Engineer: The target is an SRPBCC family protein from Mycobacteriales: MASTTVDTVIAAPRETVYRLFADRESISPYLPVQLKLVKPGTTEREGVGAQHHVGVGPVGVTEEITALVPGERMEYKIVKGAPVKRHVGIVTFADADGGTRVTYTMESEPSLPVPAKVLEAGLKVLITQFINGAKKAVR

The starting binder is a nanobody: QLQLVESGGGLVQAGGSLRLSCTASGSTFLMGWFRQGPGKEREFVAVIITATGETYYVDSVKGRFTISRDNAKNTLYLQMNSLKSEDTAVYYCAAIIGLLNYKFYWGKGTRVTVSS

Backbone model:
């Protein structure tokens, strides 16, 4: 089990920052991977149950949005493409001086033959890429 | 398919040094070294995260082994100093292209024998 959390402030209104993460295709141009909708949500296209391929070309995983609290929280999990017991992403949004406080956590139960510290450092790199992408998008 | 080609293994006397190399055919998220001694399971030795340069080692090699990477040559190194008979193993280069897909690619291995 590995868990990594990154906490930062993004200089944009909370609603703007929330939509960048929740409307997942919109952040894709600012990341080193593509996010592409492959299954719409049960009620809304970008809502709960929506699935996105996250990767480069055919290589990647499929993630499913599992919870949305507008302007406050987005959760997702890997559903396909990796031999993992569990992998979830949790992003929360709060008003802060200078913009929006974003708290991004990844939790993973992979079968990688490395110490948990190595996996946690790798997850931090991934979170940082998403955060940097969001910062680029709001400029 | 990512291909990994190791070199640098050989016979060395205890207290001696060897440098292992591994050339990757493409981009990686992390690269590392694992080893399998006689009658043992494959074990983690060292890893480097490509984007940050952060390194991690198993406790038994800390202070003796140094992992490094030449980004221009896409080549991973393991400098092994103060070698002990317990370090005798086949050493495997390993890499992950993308952390989220959790698939290791493995080299064929290079044999290191430490004699007393």
């Amino acid at each position: 089990m590995a868990s990594t959390t990154v906490d930062t402030v993004i200089a944009a209104p909370r609603e703007t920052v929330y939509r960048l993460f929740a409307d997942r295709e919109s952040i894709s141009p600012y990341l080193p991977v593509q996010l592409k909708l492959v299954k719409p949500g049960t009620t809304e296209r970008e809502g709960v149950g929506a699935q996105h391929h996250v990767g480069v070309g055919p290589v990647g995983v499929t993630e499913e949005i599992t919870a949305l609290v507008p302007g406050e929280r987005m959760e997702y999990k890997i559903v396909k493409g990796a031999p993992v017991k569990r992998h979830v992403g949790i992003v929360t949004f709060a008003d802060a001086d200078g913009g929006t406080r974003v708290t991004y956590t990844m939790e993973s139960e992979p079968s990688l033959p490395v110490p948990a510290k190595v996996l946690e450092a790798g997850l931090k790199v991934l979170i940082t890429q998403f955060i940097n992408g969001a910062k680029k998008a709001v400029r | 398919q990512l291909q990994l080609v190791e070199s640098g293994g050989g016979l060395v006397q205890a207290g001696g040094s060897l440098r292992l190399s591994c050339t990757a055919s493409g981009s990686t998220f992390l690269m590392g070294w694992f080893r399998q001694g006689p009658g043992k399971e494959r074990e983690f030795v060292a890893v480097i995260i490509t984007a940050t340069g952060e390194t991690y080692y198993v406790d038994s090699v800390k202070g003796r082994f140094t992992i490094s990477r030449d980004n221009a040559k896409n080549t991973l190194y393991l400098q092994m100093n103060s070698l002990k008979s317990e370090d005798t193993a086949v050493y495997y280069c390993a890499a992950i292209i993308g952390l989220l897909n959790y698939k290791f690619y493995w080299g064929k291995g290079t044999r290191v024998t430490v004699s007393s």

How does it sit?

Analyst: The complexes are computed models, so every binding outcome is a prediction rather than a measurement. Numbering is sequential along each chain, not an antibody scheme.

The interface is mostly hydrophobic. Binder Phe29, Val47, Tyr56 and Leu99 lie along a target helix, between Lys117 and Leu126. Binder Phe34, Phe44 and Phe104 cover the preceding target loop, Leu112 to Pro115. Binder Leu100 bridges the helix and a strand, while Tyr102 sits among loops and hydrogen-bonds to target His87.

Engineer: What does isoleucine 49 to phenylalanine do? The isoleucine only grazes target Val118, Ala121, Gly122 and Val125.

Analyst: Predicted affinity rises, and this candidate becomes the baseline. The ring packs against those same residues, probably filling space left by the small alanine and glycine.

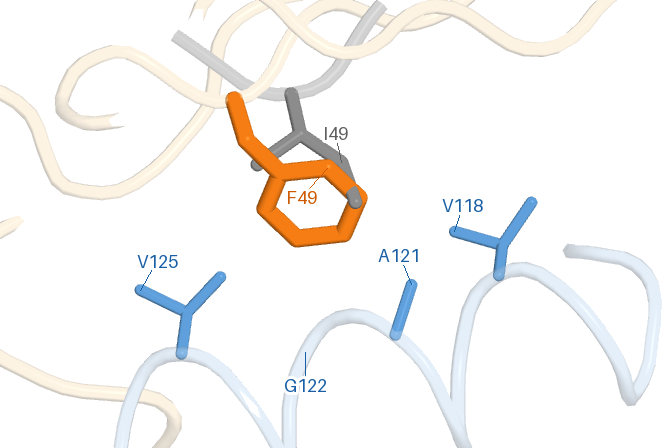
Isoleucine 49 to phenylalanine, with the old side chain gray, the new one orange, and target Val118, Ala121, Gly122 and Val125 blue. These views use one predicted model apiece and draw its polar contacts as dashes; some don't hold up in repeat predictions, and the text doesn't count them.

Engineer: And threonine 52 to glutamate, where the threonine brushes target Val125?

Analyst: A predicted loss, so the baseline stays. Glutamate packs against Val125, but binder Phe49 loses that contact. Trading a ring for a charged group beside valine is probably unfavorable.

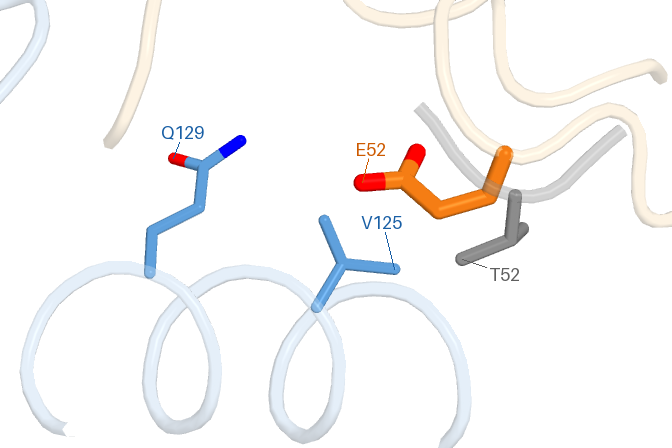
Threonine 52 to glutamate, near target Val125 and Gln129.

Engineer: Binder Ile97 hardly reaches target Val59. What about isoleucine 97 to leucine?

Analyst: Predicted affinity falls, and isoleucine stays. Leucine makes no lasting target contact, while binder Leu100 picks up target Ile78. These contacts don't explain the loss.

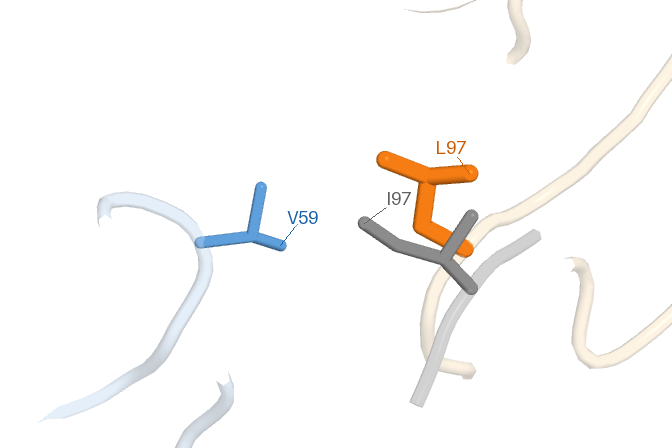
Isoleucine 97 to leucine, near target Val59.

Engineer: Binder Phe29 rests on target Gly122, Val125 and Leu126. How does phenylalanine 29 to glutamine fare?

Analyst: Predicted affinity is about level, and the mutation isn't kept. Glutamine hydrogen-bonds to target Gln129, perhaps offsetting the lost packing. Binder Leu99 also trades target Val33 for Val125.

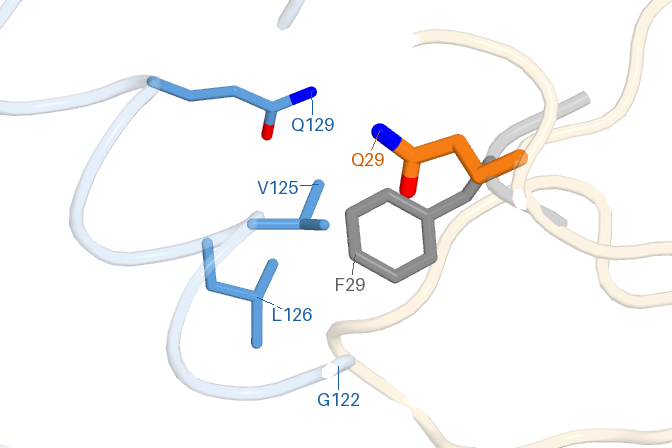
Phenylalanine 29 to glutamine, with target Gly122, Val125, Leu126 and Gln129.

Engineer: In the baseline, binder Leu99 touches target Val33, Val54 and Leu126. What about leucine 99 to phenylalanine?

Analyst: That brings a predicted gain and joins the baseline. The ring lies against target Leu119, Gly122, Leu123 and Leu126, where its broad nonpolar face probably fits the helix better.

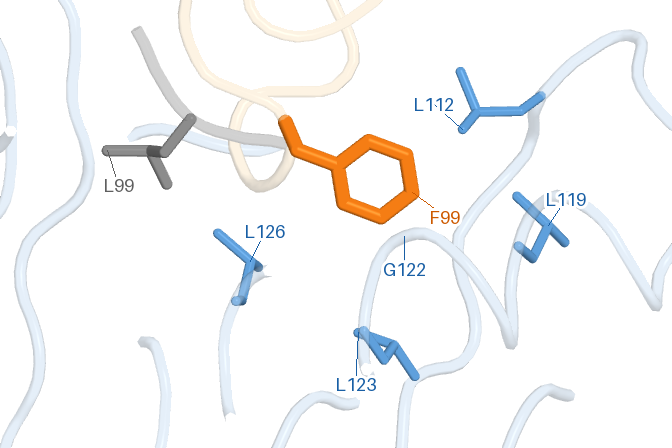
Leucine 99 to phenylalanine, with the old binder overlaid on the new pose, near target Leu119, Gly122, Leu123 and Leu126.

Engineer: And phenylalanine 49 to histidine? That ring covers target Val118, Ala121, Gly122 and Val125.

Analyst: Predicted affinity falls sharply, so Phe49 stays. The binder can't be placed reliably. A smaller, polar ring likely suits this nonpolar patch poorly.

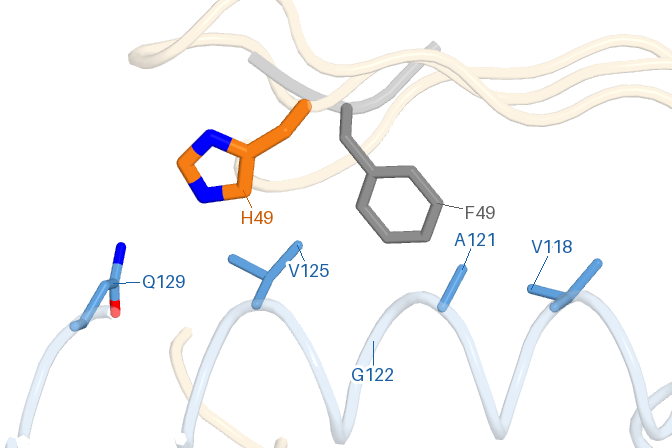
Phenylalanine 49 to histidine, near target Val118, Ala121, Gly122 and Val125.

Engineer: Binder Phe104 lies against target Leu112 and Pro113. What does phenylalanine 104 to isoleucine do?

Analyst: It gives a large predicted loss and is dropped. There is no dependable pose to read, but isoleucine's branching next to the backbone may fit badly here.

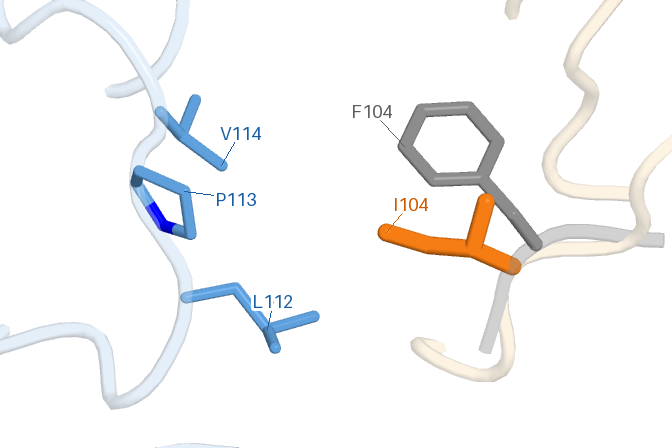
Phenylalanine 104 to isoleucine, beside target Leu112, Pro113 and Val114.

Engineer: What about phenylalanine 99 to tyrosine, given the ring's contacts with target Leu119, Gly122, Leu123 and Leu126?

Analyst: Predicted affinity falls, and Phe99 remains. Tyrosine packs against target Val54, Val61, Leu126 and Phe130 and hydrogen-bonds to Glu63. Satisfying the hydroxyl may draw the ring from its better seat on the helix.

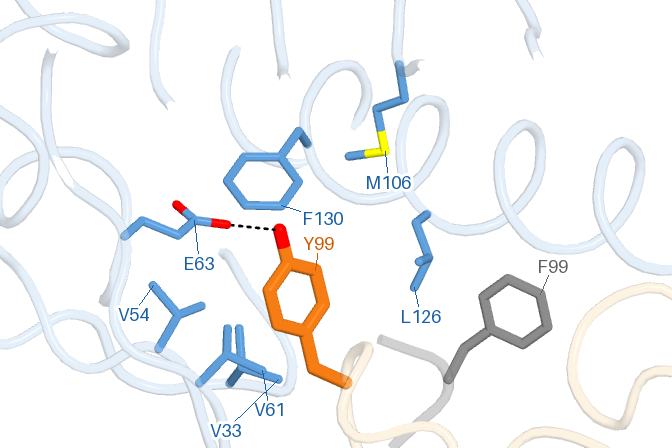
Phenylalanine 99 to tyrosine, with the old binder overlaid on the new pose, near target Val54, Val61, Glu63, Leu126 and Phe130.

Engineer: One candidate combines phenylalanine 49 to valine, threonine 52 to isoleucine and tyrosine 105 to isoleucine. Phe49 covers its helix patch, while Thr52 and Tyr105 graze target Val125 and Val59, respectively.

Analyst: The predicted loss is large, and none is kept. Val49 only skims target Ala121 and Val125, Ile52 packs against Val125, and Ile105 has no stable contact. Binder Phe99 also loses target Leu119. Reduced helix coverage is a plausible cause, though no mutation is isolated.

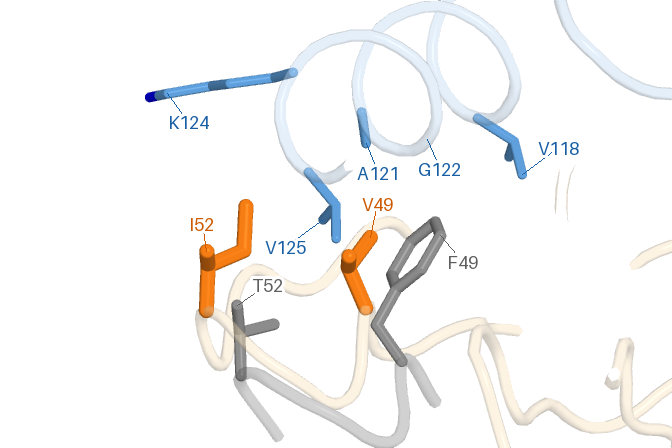
Phenylalanine 49 to valine and threonine 52 to isoleucine, near target Val118, Ala121, Gly122 and Val125.

Engineer: How about phenylalanine 49 to leucine, tyrosine 56 to asparagine and phenylalanine 99 to tyrosine? Both phenylalanines lie on the helix, and Tyr56 meets target Lys117, Val118 and Ala121.

Analyst: Predicted affinity falls steeply, so the baseline holds. No reliable pose emerges. Tyr99 is already unfavorable alone, and removing the other rings may compound that.

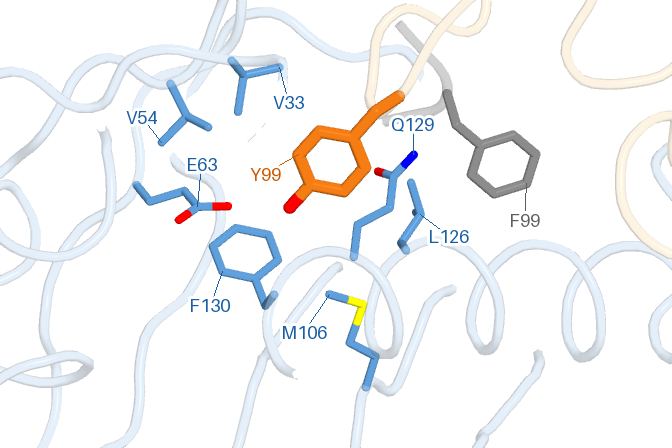
Phenylalanine 99 to tyrosine, near target Val54, Glu63, Leu126 and Phe130.

Engineer: And glycine 98 to leucine, lysine 103 to glutamate and phenylalanine 104 to leucine? Gly98 brushes target Val59, Lys103 has no consistent contact, and Phe104 meets target Leu112 and Pro113.

Analyst: Together they give a predicted gain and enter the baseline. Leu98 packs against target Val59, Glu103 grazes it, and Leu104 keeps the loop contacts. Binder Ile96 gains target Leu112 and binder Leu100 gains target Val54, though binder Phe99 loses target Leu126. The wider hydrophobic coverage may help, but the credit can't be divided.

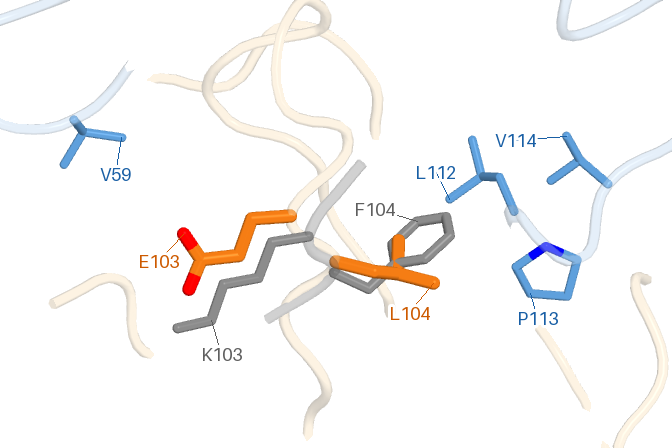
Phenylalanine 104 to leucine and lysine 103 to glutamate, with target Val59, Leu112, Pro113 and Val114.

Engineer: Binder Phe49 still covers target Val118, Ala121, Gly122 and Val125. What about phenylalanine 49 to serine?

Analyst: A large predicted loss leaves the baseline as it is. The binder's placement is uncertain, and serine is probably too small and polar to replace the ring.

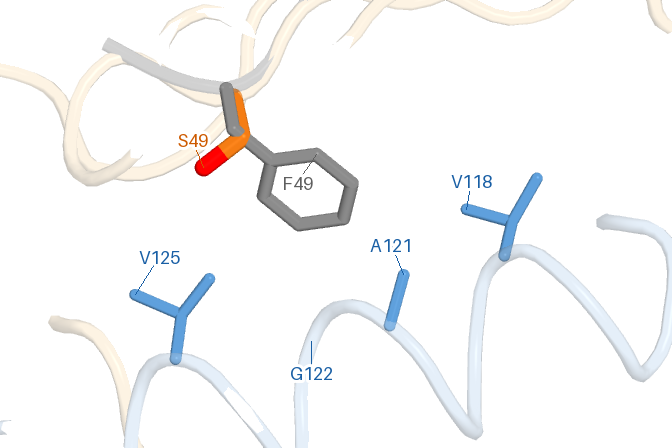
Phenylalanine 49 to serine, overlaid on the earlier pose, near target Val118, Ala121, Gly122 and Val125.

Engineer: Take phenylalanine 49 to tyrosine, tyrosine 56 to arginine and tyrosine 102 to glutamine. The first two sit on the helix. Tyr102 contacts target Pro83, Val84, Pro110 and Leu112 and now hydrogen-bonds to Ser108.

Analyst: Predicted affinity falls, and the candidate is set aside. Tyr49 stays on the helix and hydrogen-bonds to the backbone of target Val118. Gln102 keeps the loop packing and bonds to the backbone of target Ser111. Arg56 retains only target Val118. Its reduced packing and positive charge near target Lys117 might contribute, but its effect isn't isolated.

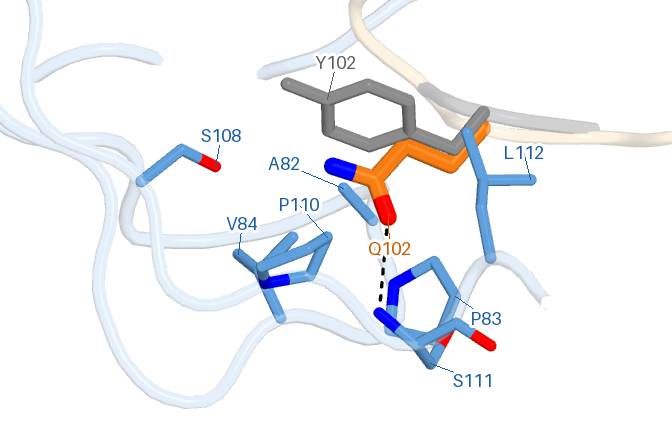
Tyrosine 102 to glutamine, among target Pro83, Val84, Ser108, Pro110, Ser111 and Leu112.

Engineer: What of phenylalanine 49 to tyrosine, threonine 52 to tyrosine and tyrosine 102 to threonine? Phe49 covers the helix, Thr52 skims target Val125, and Tyr102 spans the loops.

Analyst: This is a large predicted loss, so nothing carries forward. Tyr49 adds hydrogen bonds to the helix backbone, and Tyr52 packs against target Val125, Thr128 and Gln129 and bonds to Asn132. However, Thr102 keeps only target Pro83, binder Leu100 loses target Val54, and binder Leu104 loses target Leu112. Extra helix contacts apparently can't repay those losses.

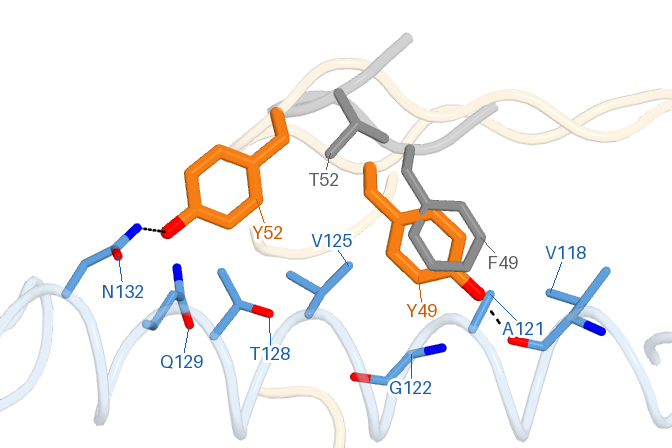
Phenylalanine 49 to tyrosine and threonine 52 to tyrosine, along target Val118, Gly122, Val125, Thr128, Gln129 and Asn132.

Engineer: And phenylalanine 29 to tyrosine, asparagine 101 to aspartate and tyrosine 102 to valine? Phe29 meets target Gly122 and Val125, Asn101 lightly touches target Val59 to Val61 and Gly81 to Pro83, and Tyr102 has its loop contacts.

Analyst: Predicted affinity falls a long way, and the baseline stands. Without a trustworthy pose, the cause is unclear. Shortening residue 102 or placing charge near nonpolar residues could each matter.

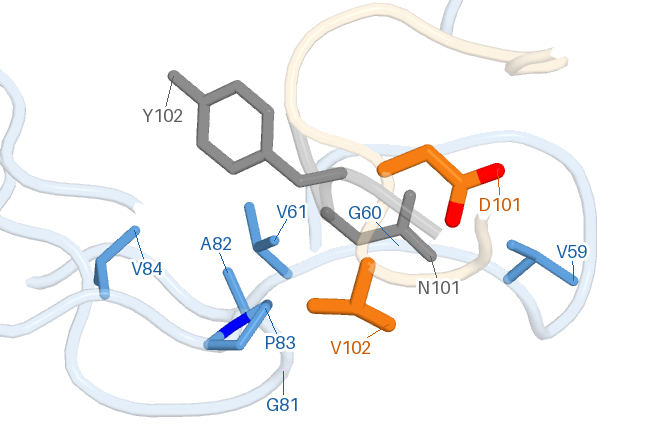
Tyrosine 102 to valine and asparagine 101 to aspartate, overlaid on the earlier pose, near target Val59, Val61, Pro83 and Val84.

Engineer: What does phenylalanine 29 to glutamine do on this baseline, where the ring touches target Gly122 and Val125?

Analyst: Here it causes a large predicted loss and is dropped. Glutamine again bonds to target Gln129, but binder Phe34 and Ile96 lose target Pro113 and Leu112, respectively. The mutations adopted since the earlier, neutral result may make the pose more dependent on Phe29.

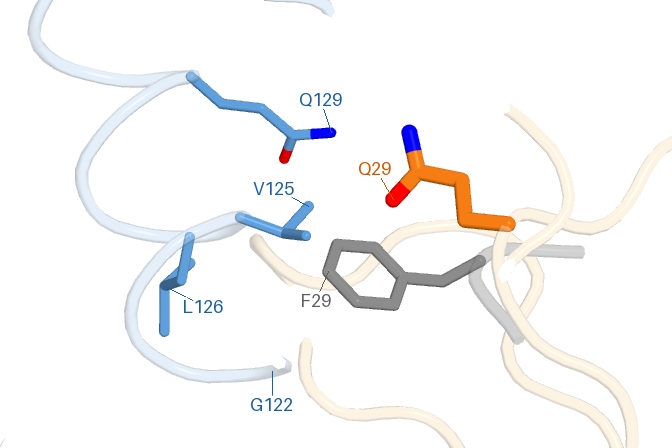
Phenylalanine 29 to glutamine, beside target Gly122, Val125, Leu126 and Gln129.

Engineer: Binder Leu100 contacts target Val54, Val61 and Leu126. How does leucine 100 to glycine fare?

Analyst: Predicted affinity falls heavily, so leucine stays. The model finds no convincing placement. Glycine likely removes a hydrophobic bridge between the target's strands and helix, and may loosen the binder loop.

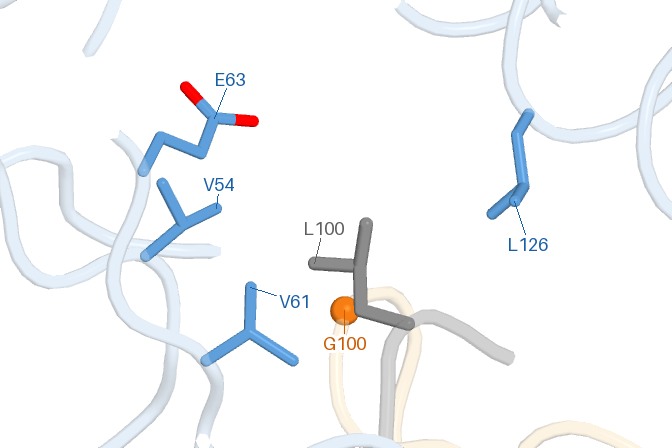
Leucine 100 to glycine, near target Val54, Val61, Glu63 and Leu126.

Engineer: And tyrosine 102 to histidine? The tyrosine packs against target Pro83, Val84, Pro110 and Leu112 and bonds to Ser108.

Analyst: Predicted affinity is essentially unchanged, and tyrosine is retained. Histidine keeps that packing except for Pro110, and bonds to target Ser111 instead. Binder Leu98 adds target Gly55 and Gly60, and binder Phe99 adds target Leu112. These exchanges seem to balance.

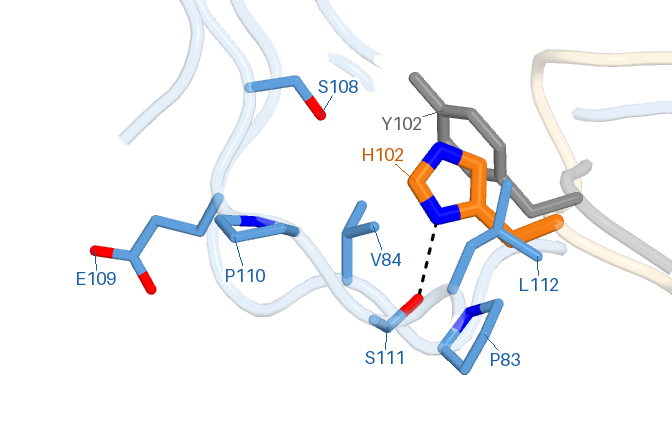
Tyrosine 102 to histidine, among target Pro83, Val84, Ser108, Pro110, Ser111 and Leu112.

Engineer: Which design comes out best overall?

Analyst: The current baseline, with a large predicted gain over the start: QLQLVESGGGLVQAGGSLRLSCTASGSTFLMGWFRQGPGKEREFVAVIFTATGETYYVDSVKGRFTISRDNAKNTLYLQMNSLKSEDTAVYYCAAIILFLNYELYWGKGTRVTVSS

It carries isoleucine 49 to phenylalanine, glycine 98 to leucine, leucine 99 to phenylalanine, lysine 103 to glutamate and phenylalanine 104 to leucine. Its interface is modeled with confidence, although binder Lys62 sits near the like charge of target Lys117.

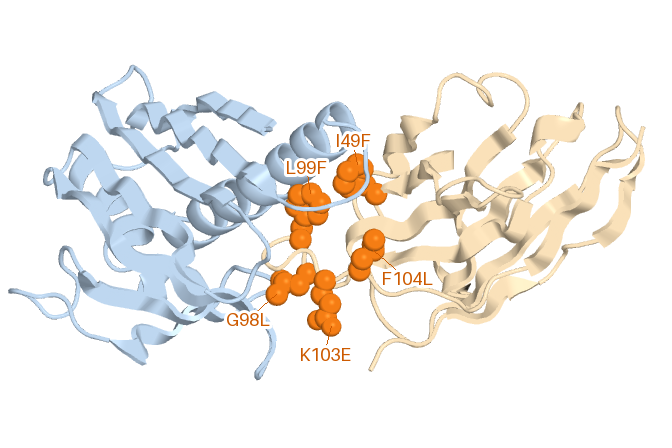
The final complex, with the target pale blue, the binder pale orange and side chains that differ from the start as orange spheres.

Engineer: So what does this target want from a binder?

Analyst: The predictions favor broad hydrophobic coverage of its helix and the neighboring strands and loops. On the helix, that means phenylalanine at binder positions 49 and 99, supported by Phe29 and Tyr56. Toward the strands they favor Leu100, with Leu98, Glu103 and the loop-facing Leu104 supported only as a set. Position 102 seems to want a side chain that spans the target loops, with tyrosine and histidine about equal.

They disfavor histidine or serine at 49, tyrosine at 99, glycine at 100 and isoleucine at 104, as well as glutamate at 52, leucine at 97 and, in the final design, glutamine at 29. Above all, they argue against giving up nonpolar packing to gain a hydrogen bond.